# Side-chain requirements of a minibinder against a SnoaL-like protein

The target is a SnoaL-like domain-containing protein from Burkholderia pseudomallei, with the sequence: MSNNMQTVRESYEAFHRRDLPGVLAALAPDVRWTHPDGMSPYGLGGTKHGHDEVIAFIRHVPTHIAEMRLAPDEFIESGERIVVLGTRRVTAVNGRSATLKFVHVWRFENGRAVTFEDHFDTAEMIRLITA

The starting design is a 73-residue minibinder, with the sequence: DLERAVRRILYGEDPNASKEEIISRLEKYADNEDVRELIEMLKEAEDVDALLFALSPAYPGGGIFARLRERLR

Folding the sequences together gives this model.
Amino acid sequence: MSNNMQTVRESYEAFHRRDLPGVLAALAPDVRWTHPDGMSPYGLGGTKHGHDEVIAFIRHVPTHIAEMRLAPDEFIESGERIVVLGTRRVTAVNGRSATLKFVHVWRFENGRAVTFEDHFDTAEMIRLITA
Amino acid sequence: DLERAVRRILYGEDPNASKEEIISRLEKYADNEDVRELIEMLKEAEDVDALLFALSPAYPGGGIFARLRERLR
């Protein structure tokens, strides 16, 4: 297992432990951290720059999402990139739950992610969180 | 409901609320023992963002964030 792959796996474990420093440890200080623009009306979209903006994004998540459990399934490493395919169980604050697919794309420089992208069907997510 | 109010104060639409703003808003509910404990946790925290991430509500949680995440283990 490459050092970058170990870092990615440890980041998911930190997320499940509710360990914010552990989640941030995978990210470069100047990381570009991106979610689909379609989520921007809910405060959950766009590109965040650096740890402070990532933290602000994460702190906002519980306004819409009460719990999220990631189930990474396939890890594909190619050069500096790691692509993770999986599903996540999402429980919205309105009480509804669904299992939704995700794709995460990580790109590394010097042992830390300089970009992170969360790709998913925004229509499914928006239907879940809004009614 | 108290849990919903606390969630909105901690995680609401102001992701940049300072520790002091959060505590001030929680004071309205300080007759509740769990809210008083939360205020003390916030006052003592060196990393408020780490605390808030650790406390994040679980659905279906027990009262006041599973009794403040079992006092953060």

The site is formed mainly by two largely helical stretches of the target, F15 to P21 and I55 to P62. From the binder's fourth helix, F53 rests among target F15, R18, D19, L20 and I58, while D49 forms a salt bridge with target R59. The binder's first helix and the loop after it meet target A56, R59 and P62. All structures and outcomes described here are computed predictions, and real binding may differ.

## The edge of the site and the first helix

The first trial combines A50E and A66G, and we would expect this variant to bind more strongly than the starting design. Binder A50 touches only target P21, whereas the longer glutamate also reaches target L20, plausibly covering nonpolar surface with its methylene groups. Binder position 66 has no lasting target contact as either residue, although the credit cannot be divided between the substitutions. Both are carried forward.

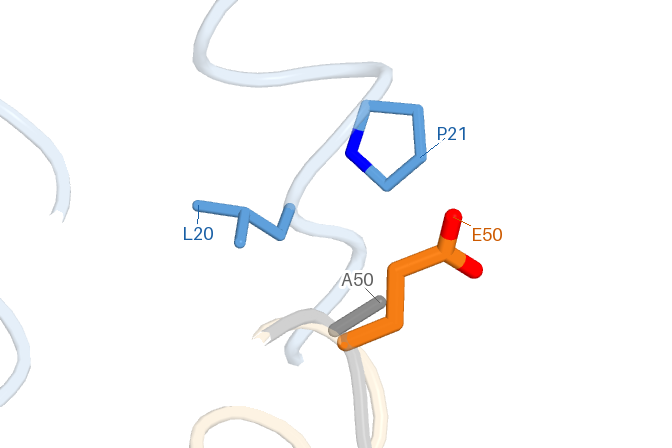
A50E beside target L20 and P21, with the old side chain in gray, the new one in orange and target residues in blue. Dashes in these pictures mark polar contacts in a single prediction; only those that persist from model to model count as bonds in the text.

With P15Y, G61K and R69E, the predicted affinity comes out far behind that of the best design so far. Binder Y15 retains the proline's contacts with target A56 and R59 and adds target H60, while binder position 61 stays clear of the interface. R69E removes a positive charge from the vicinity of target R18. These apparently harmless changes in contact do not explain the loss.

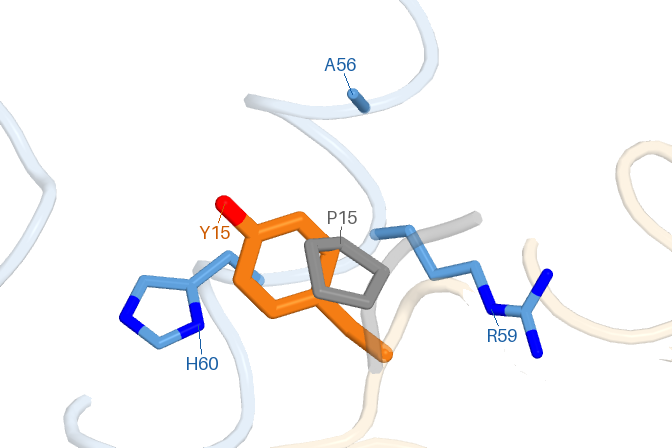
P15Y with target A56, R59 and H60.

Given R7K, Y11W and A17F, the modelled binder appears to hold the target much less tightly. Beforehand, binder R7 hydrogen-bonds to the backbone of target P62 and lies against target P62 and V93. Binder Y11 covers target R59 and P62, and binder A17 makes a backbone hydrogen bond to the same arginine. The variant cannot be placed reliably, so a shorter basic side chain and crowding by larger rings remain only possible causes.

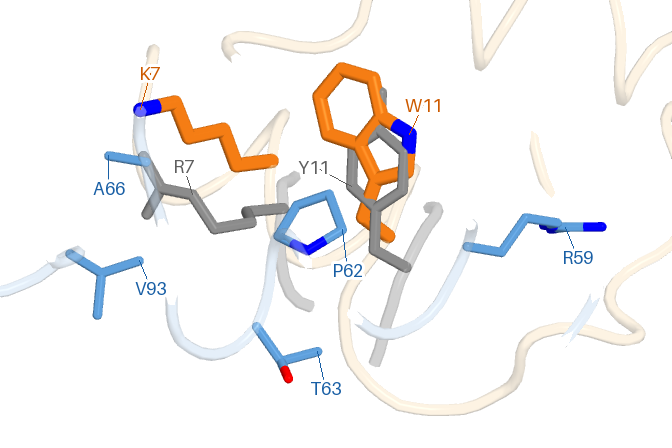
Y11W and R7K near target R59, P62, T63 and V93.

## The fourth helix and its neighbouring contacts

A58P is predicted to leave the binder far less able to bind than the best design so far. The alanine, in the loop after the fourth helix, only grazes target A66, whereas the proline settles against target R18. Proline restricts the backbone, and with these neighbouring residues it may hold the loop in an unsuitable shape.

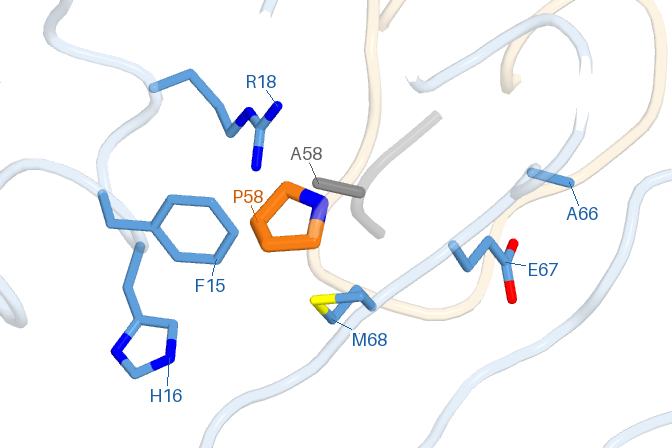
A58P with target H16, R18, A66 and E67.

For D49I, we would expect much weaker binding than for the best design so far. Binder D49 lies against target I55 and pairs with the positive charge of target R59, and its replacement leaves no dependable model of the complex. Isoleucine could offer nonpolar contact but cannot form the salt bridge, which suggests that the charge matters here.

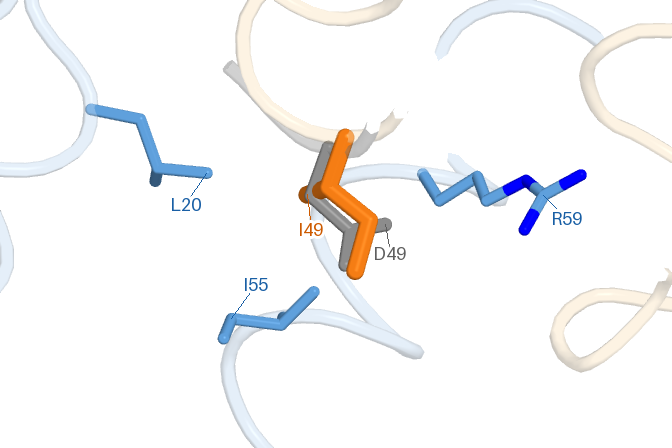
D49I among target L20, I55 and R59.

The computed affinity of a variant carrying Y11N, E50M and P60L falls well behind that of the best design so far. It gives up the ring that covers target R59 and P62 and the glutamate beside target L20 and P21, whereas binder P60 has no persistent contact to lose. The new arrangement is uncertain, and no single substitution can be blamed.

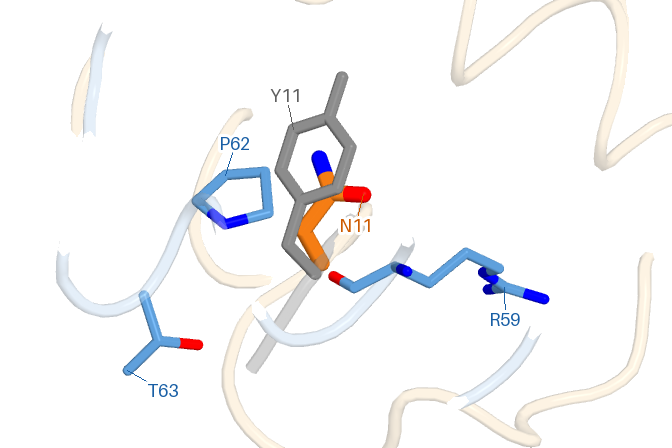
Y11N beside target R59, P62 and T63.

With F53L alone, the binder is predicted to attach far less tightly. In the best design so far, binder F53 nestles among target F15, R18, D19, L20, V23 and I58, but the leucine variant finds no well-defined position. Leucine is smaller and lacks a flat ring, so hydrophobicity alone seems insufficient for this pocket.

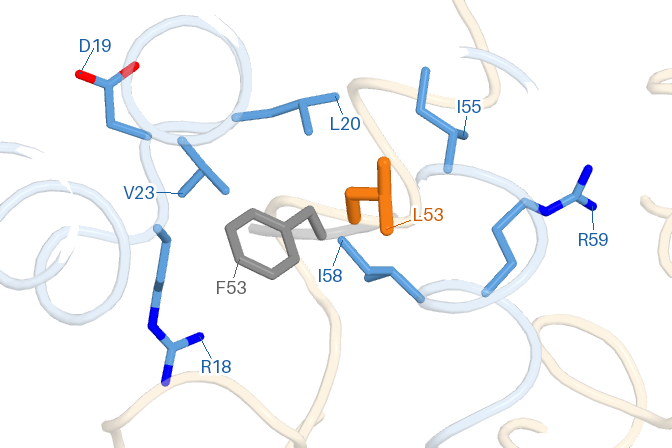
F53L with target R18, L20, V23 and I58.

Together, D14F, A17H and F53H are expected to leave the binder much less able to engage the target. Binder D14 originally brushes target R59, and binder A17 makes a backbone hydrogen bond to it. The variant's contacts cannot be trusted. Histidine keeps a ring at binder position 53 but is smaller and more polar than phenylalanine, a likely liability that this trial does not isolate.

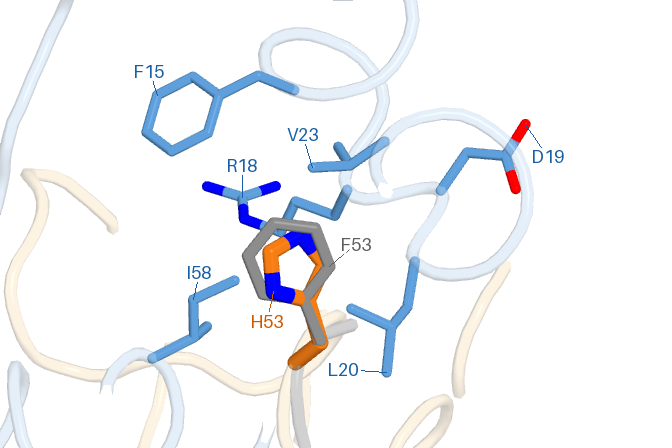
F53H laid onto the earlier design's pose, among target F15, L20, V23 and I58.

## The flanks and centre of the hydrophobic patch

For Y59R, we would expect binding on par with the best design so far. Binder Y59 only skims target E67, and the arginine makes similarly faint contact with target A66, E67 and R69. No salt bridge appears, perhaps because target R69 offsets the attraction of the nearby glutamate. The substitution is not kept.

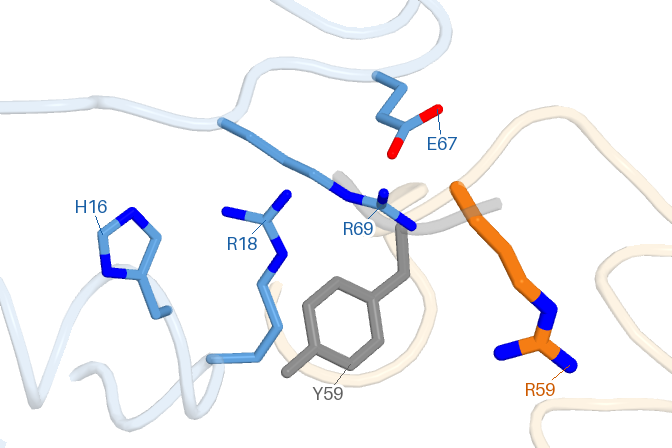
Y59R near target H16, R18, E67 and R69.

The predicted affinity of the E50G variant comes out behind that of the best design so far. Where binder E50 lies across target L20 and P21, glycine retains only a marginal contact with the leucine. This supports a role for the side chain, although glycine may also destabilize the binder's helix.

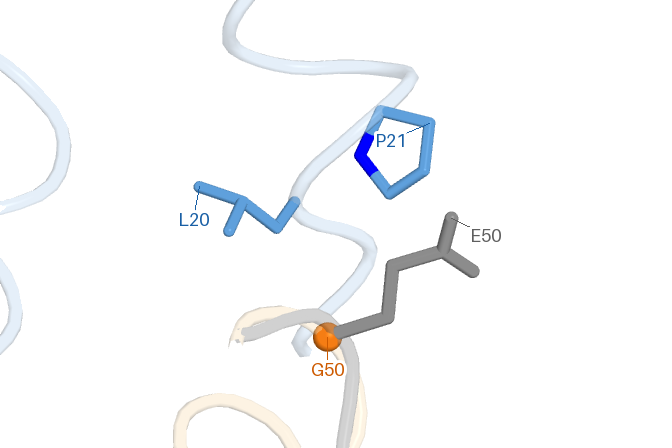
E50G beside target L20 and P21.

With I22Y, F53Y and Y59W, the modelled binder appears to bind far less tightly than the best design so far. Binder I22 and Y59 have only glancing contacts beforehand, with target R59 and E67 respectively, and no credible complex emerges afterwards. A hydroxyl at binder position 53 may be hard to bury among target F15, L20, V23 and I58, but the other substitutions could also contribute.

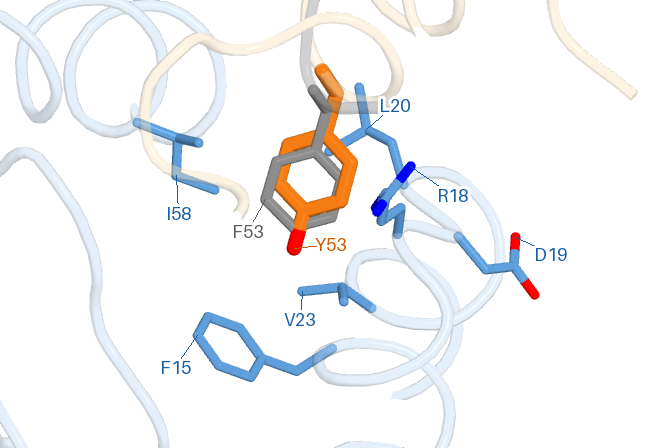
F53Y among target F15, L20, V23 and I58.

The combination of L10D, N16S and E50K is predicted to leave the binder much less able to bind. In the best design so far, binder L10 makes a backbone hydrogen bond to target R59, and binder N16 lightly touches target A56 and R59. The variant's placement is unresolved. Aspartate might disturb the first helix, and lysine reverses the charge beside target L20 and P21, but these effects cannot be separated.

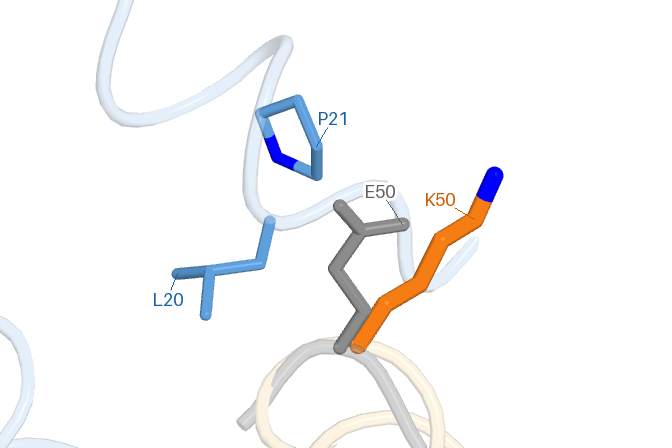
E50K beside target L20 and P21.

For Y11I paired with E50K, we would expect far weaker binding than for the best design so far. The contacts of binder Y11 and E50 give way to an uncertain arrangement. A branched aliphatic side chain may cover target R59 and P62 less well than tyrosine does, although the lysine shared with the preceding trial could equally be responsible.

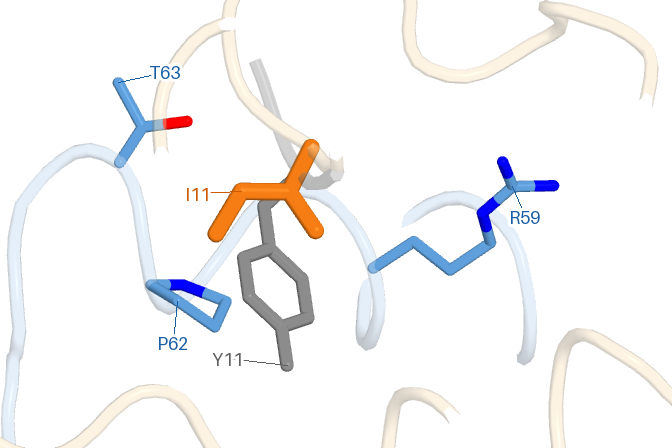
Y11I with target R59, P62 and T63.

Set against the best design so far, the computed affinity of F53S comes out far behind. Small, polar serine can replace little of the ring's contact with target F15, L20, V23 and I58, and the binder no longer docks convincingly. Together with F53L, this points to a need for a large, well-fitting nonpolar side chain.

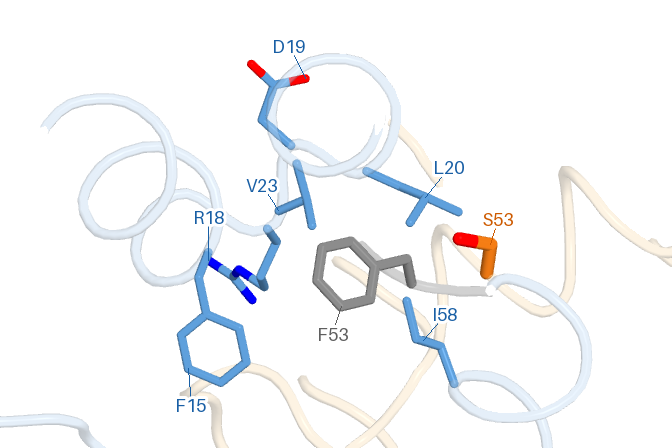
F53S among target F15, L20, V23 and I58.

## The end of the fourth helix and the adjoining loop

With S56H, the binder is predicted to bind much less tightly than the best design so far. Binder S56 makes a backbone hydrogen bond to target R18, and the histidine variant has no reliable bound position. An imidazole ring may simply be too bulky where the helix approaches the target so closely.

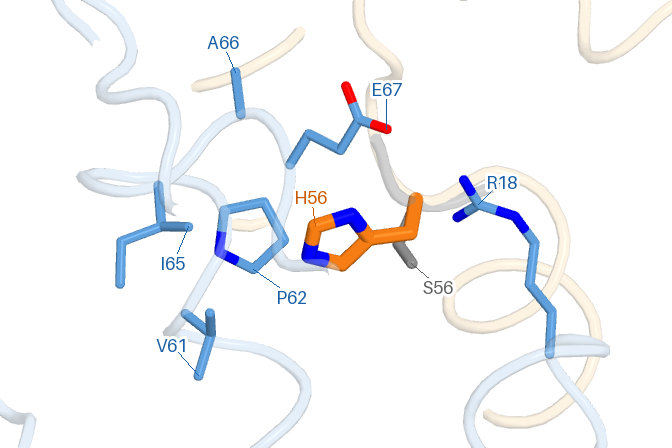
S56H near target R18, P62, I65 and A66.

L42F, S56L and P57I together are expected to leave the binder far less able to bind. In the best design so far, binder L42 makes no sustained target contact, binder S56 bonds to target R18, and binder P57 rests on target A66. The new contacts are indeterminate. Crowding at binder position 56 would agree with the histidine result, though this remains an inference.

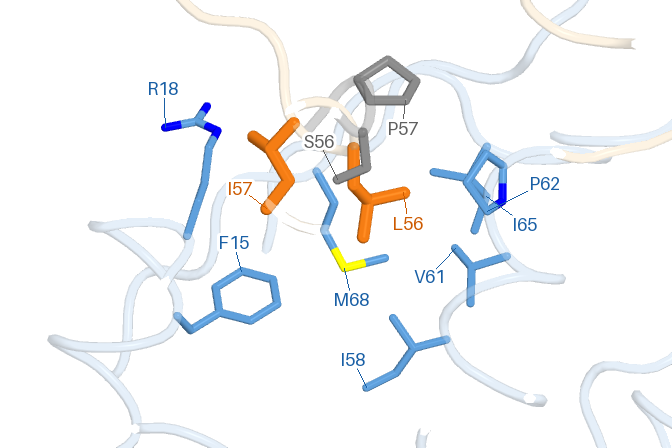
P57I and S56L with target F15, R18, P62 and I65.

For D14N, A58D and Y59E, we would expect weaker binding than for the best design so far. Binder position 14 still only brushes target R59, while binder D58 now leans on target R18, as the lone proline substitution does. Binder E59 gains packing and a backbone hydrogen bond with target E67, but brings like charges together. That repulsion, or an altered loop geometry, may outweigh the new contacts.

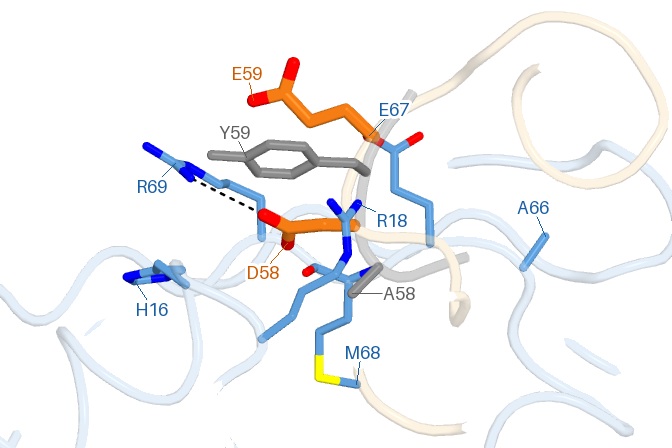
Y59E and A58D near target R18, A66, E67 and R69.

With S56T, P57I and A58P, the predicted affinity comes out ahead of the best design so far. Binder T56 keeps the backbone hydrogen bond to target R18, adds a further hydrogen bond to it and contacts target P62, as suits a residue with both a hydroxyl and a methyl group. Binder I57 now lies against target R18, and binder P58 against target R69. Elsewhere, binder Y11 gains backbone hydrogen bonds to target H60 and T63, and binder R69 no longer sits close to the like charge of target R18.

Both P57I and A58P appear in earlier losing variants, so their effects seem to depend on their neighbours. Plausibly the segment adopts a new fit as a unit, with isoleucine covering the aliphatic stem of target R18. All three substitutions are carried forward.

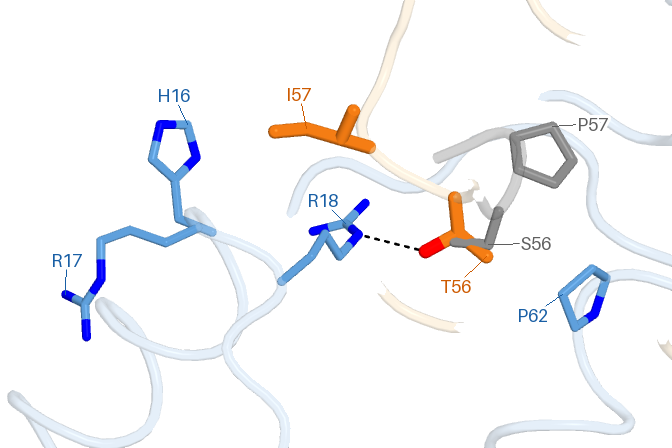
P57I and S56T near target H16, R17, R18 and P62, with the old binder laid onto the new pose.

With Y59E added to this remodelled loop, the binder is predicted to bind more tightly than the best design so far. The tyrosine's faint contact with target E67 is replaced by a salt bridge to target R69, although binder L10 loses its backbone hydrogen bond to target R59. In the earlier loop, the same glutamate meets the like charge of target E67, so the new neighbours probably direct it to a more suitable partner. The substitution is kept.

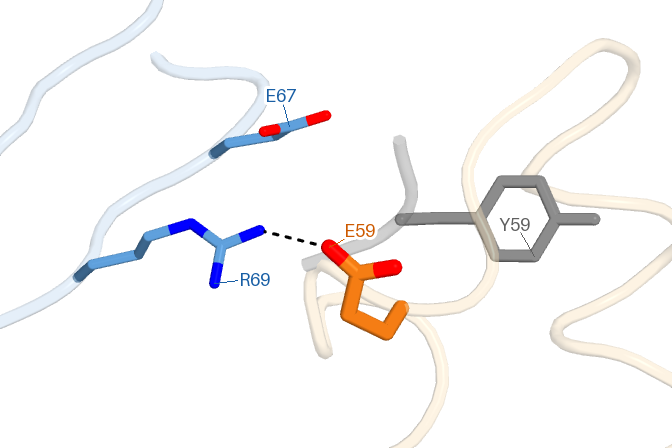
Y59E with target E67 and R69.

## The interface as a whole

The best design overall carries A50E, S56T, P57I, A58P, Y59E and A66G. Its interface is modelled with confidence, and it is predicted to bind far better than the starting design.

Its sequence is: DLERAVRRILYGEDPNASKEEIISRLEKYADNEDVRELIEMLKEAEDVDELLFALTIPEPGGGIFGRLRERLR

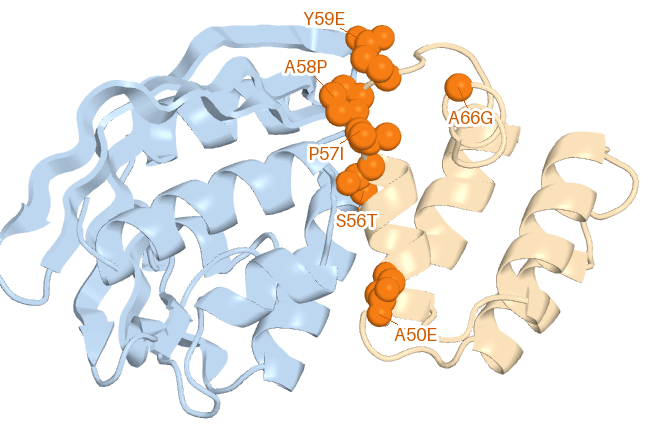
The whole final complex, with the target in pale blue, the binder in pale orange and side chains that differ from the start as orange spheres.

The predictions favor phenylalanine at binder position 53, filling the pocket lined by target F15, L20, V23 and I58, and aspartate at binder position 49, paired with target R59. At binder position 50 they favor a side chain that reaches target L20 and P21, as glutamate does. Binder R7 and Y11 cover the surface around target P62, and binder P15 and A17 make backbone hydrogen bonds to target R59. These residues seem worth retaining, although they are varied only in combinations.

In binder positions 56 to 59, the predictions favor a cooperating set: a small hydroxyl-bearing threonine and a nonpolar isoleucine against target R18, followed by proline and a negatively charged glutamate against target R69. They argue against smaller or more polar residues at binder position 53, a hydrophobic replacement at 49, glycine at 50, a bulky side chain at 56, and proline at 58 without the accompanying changes at 56 and 57.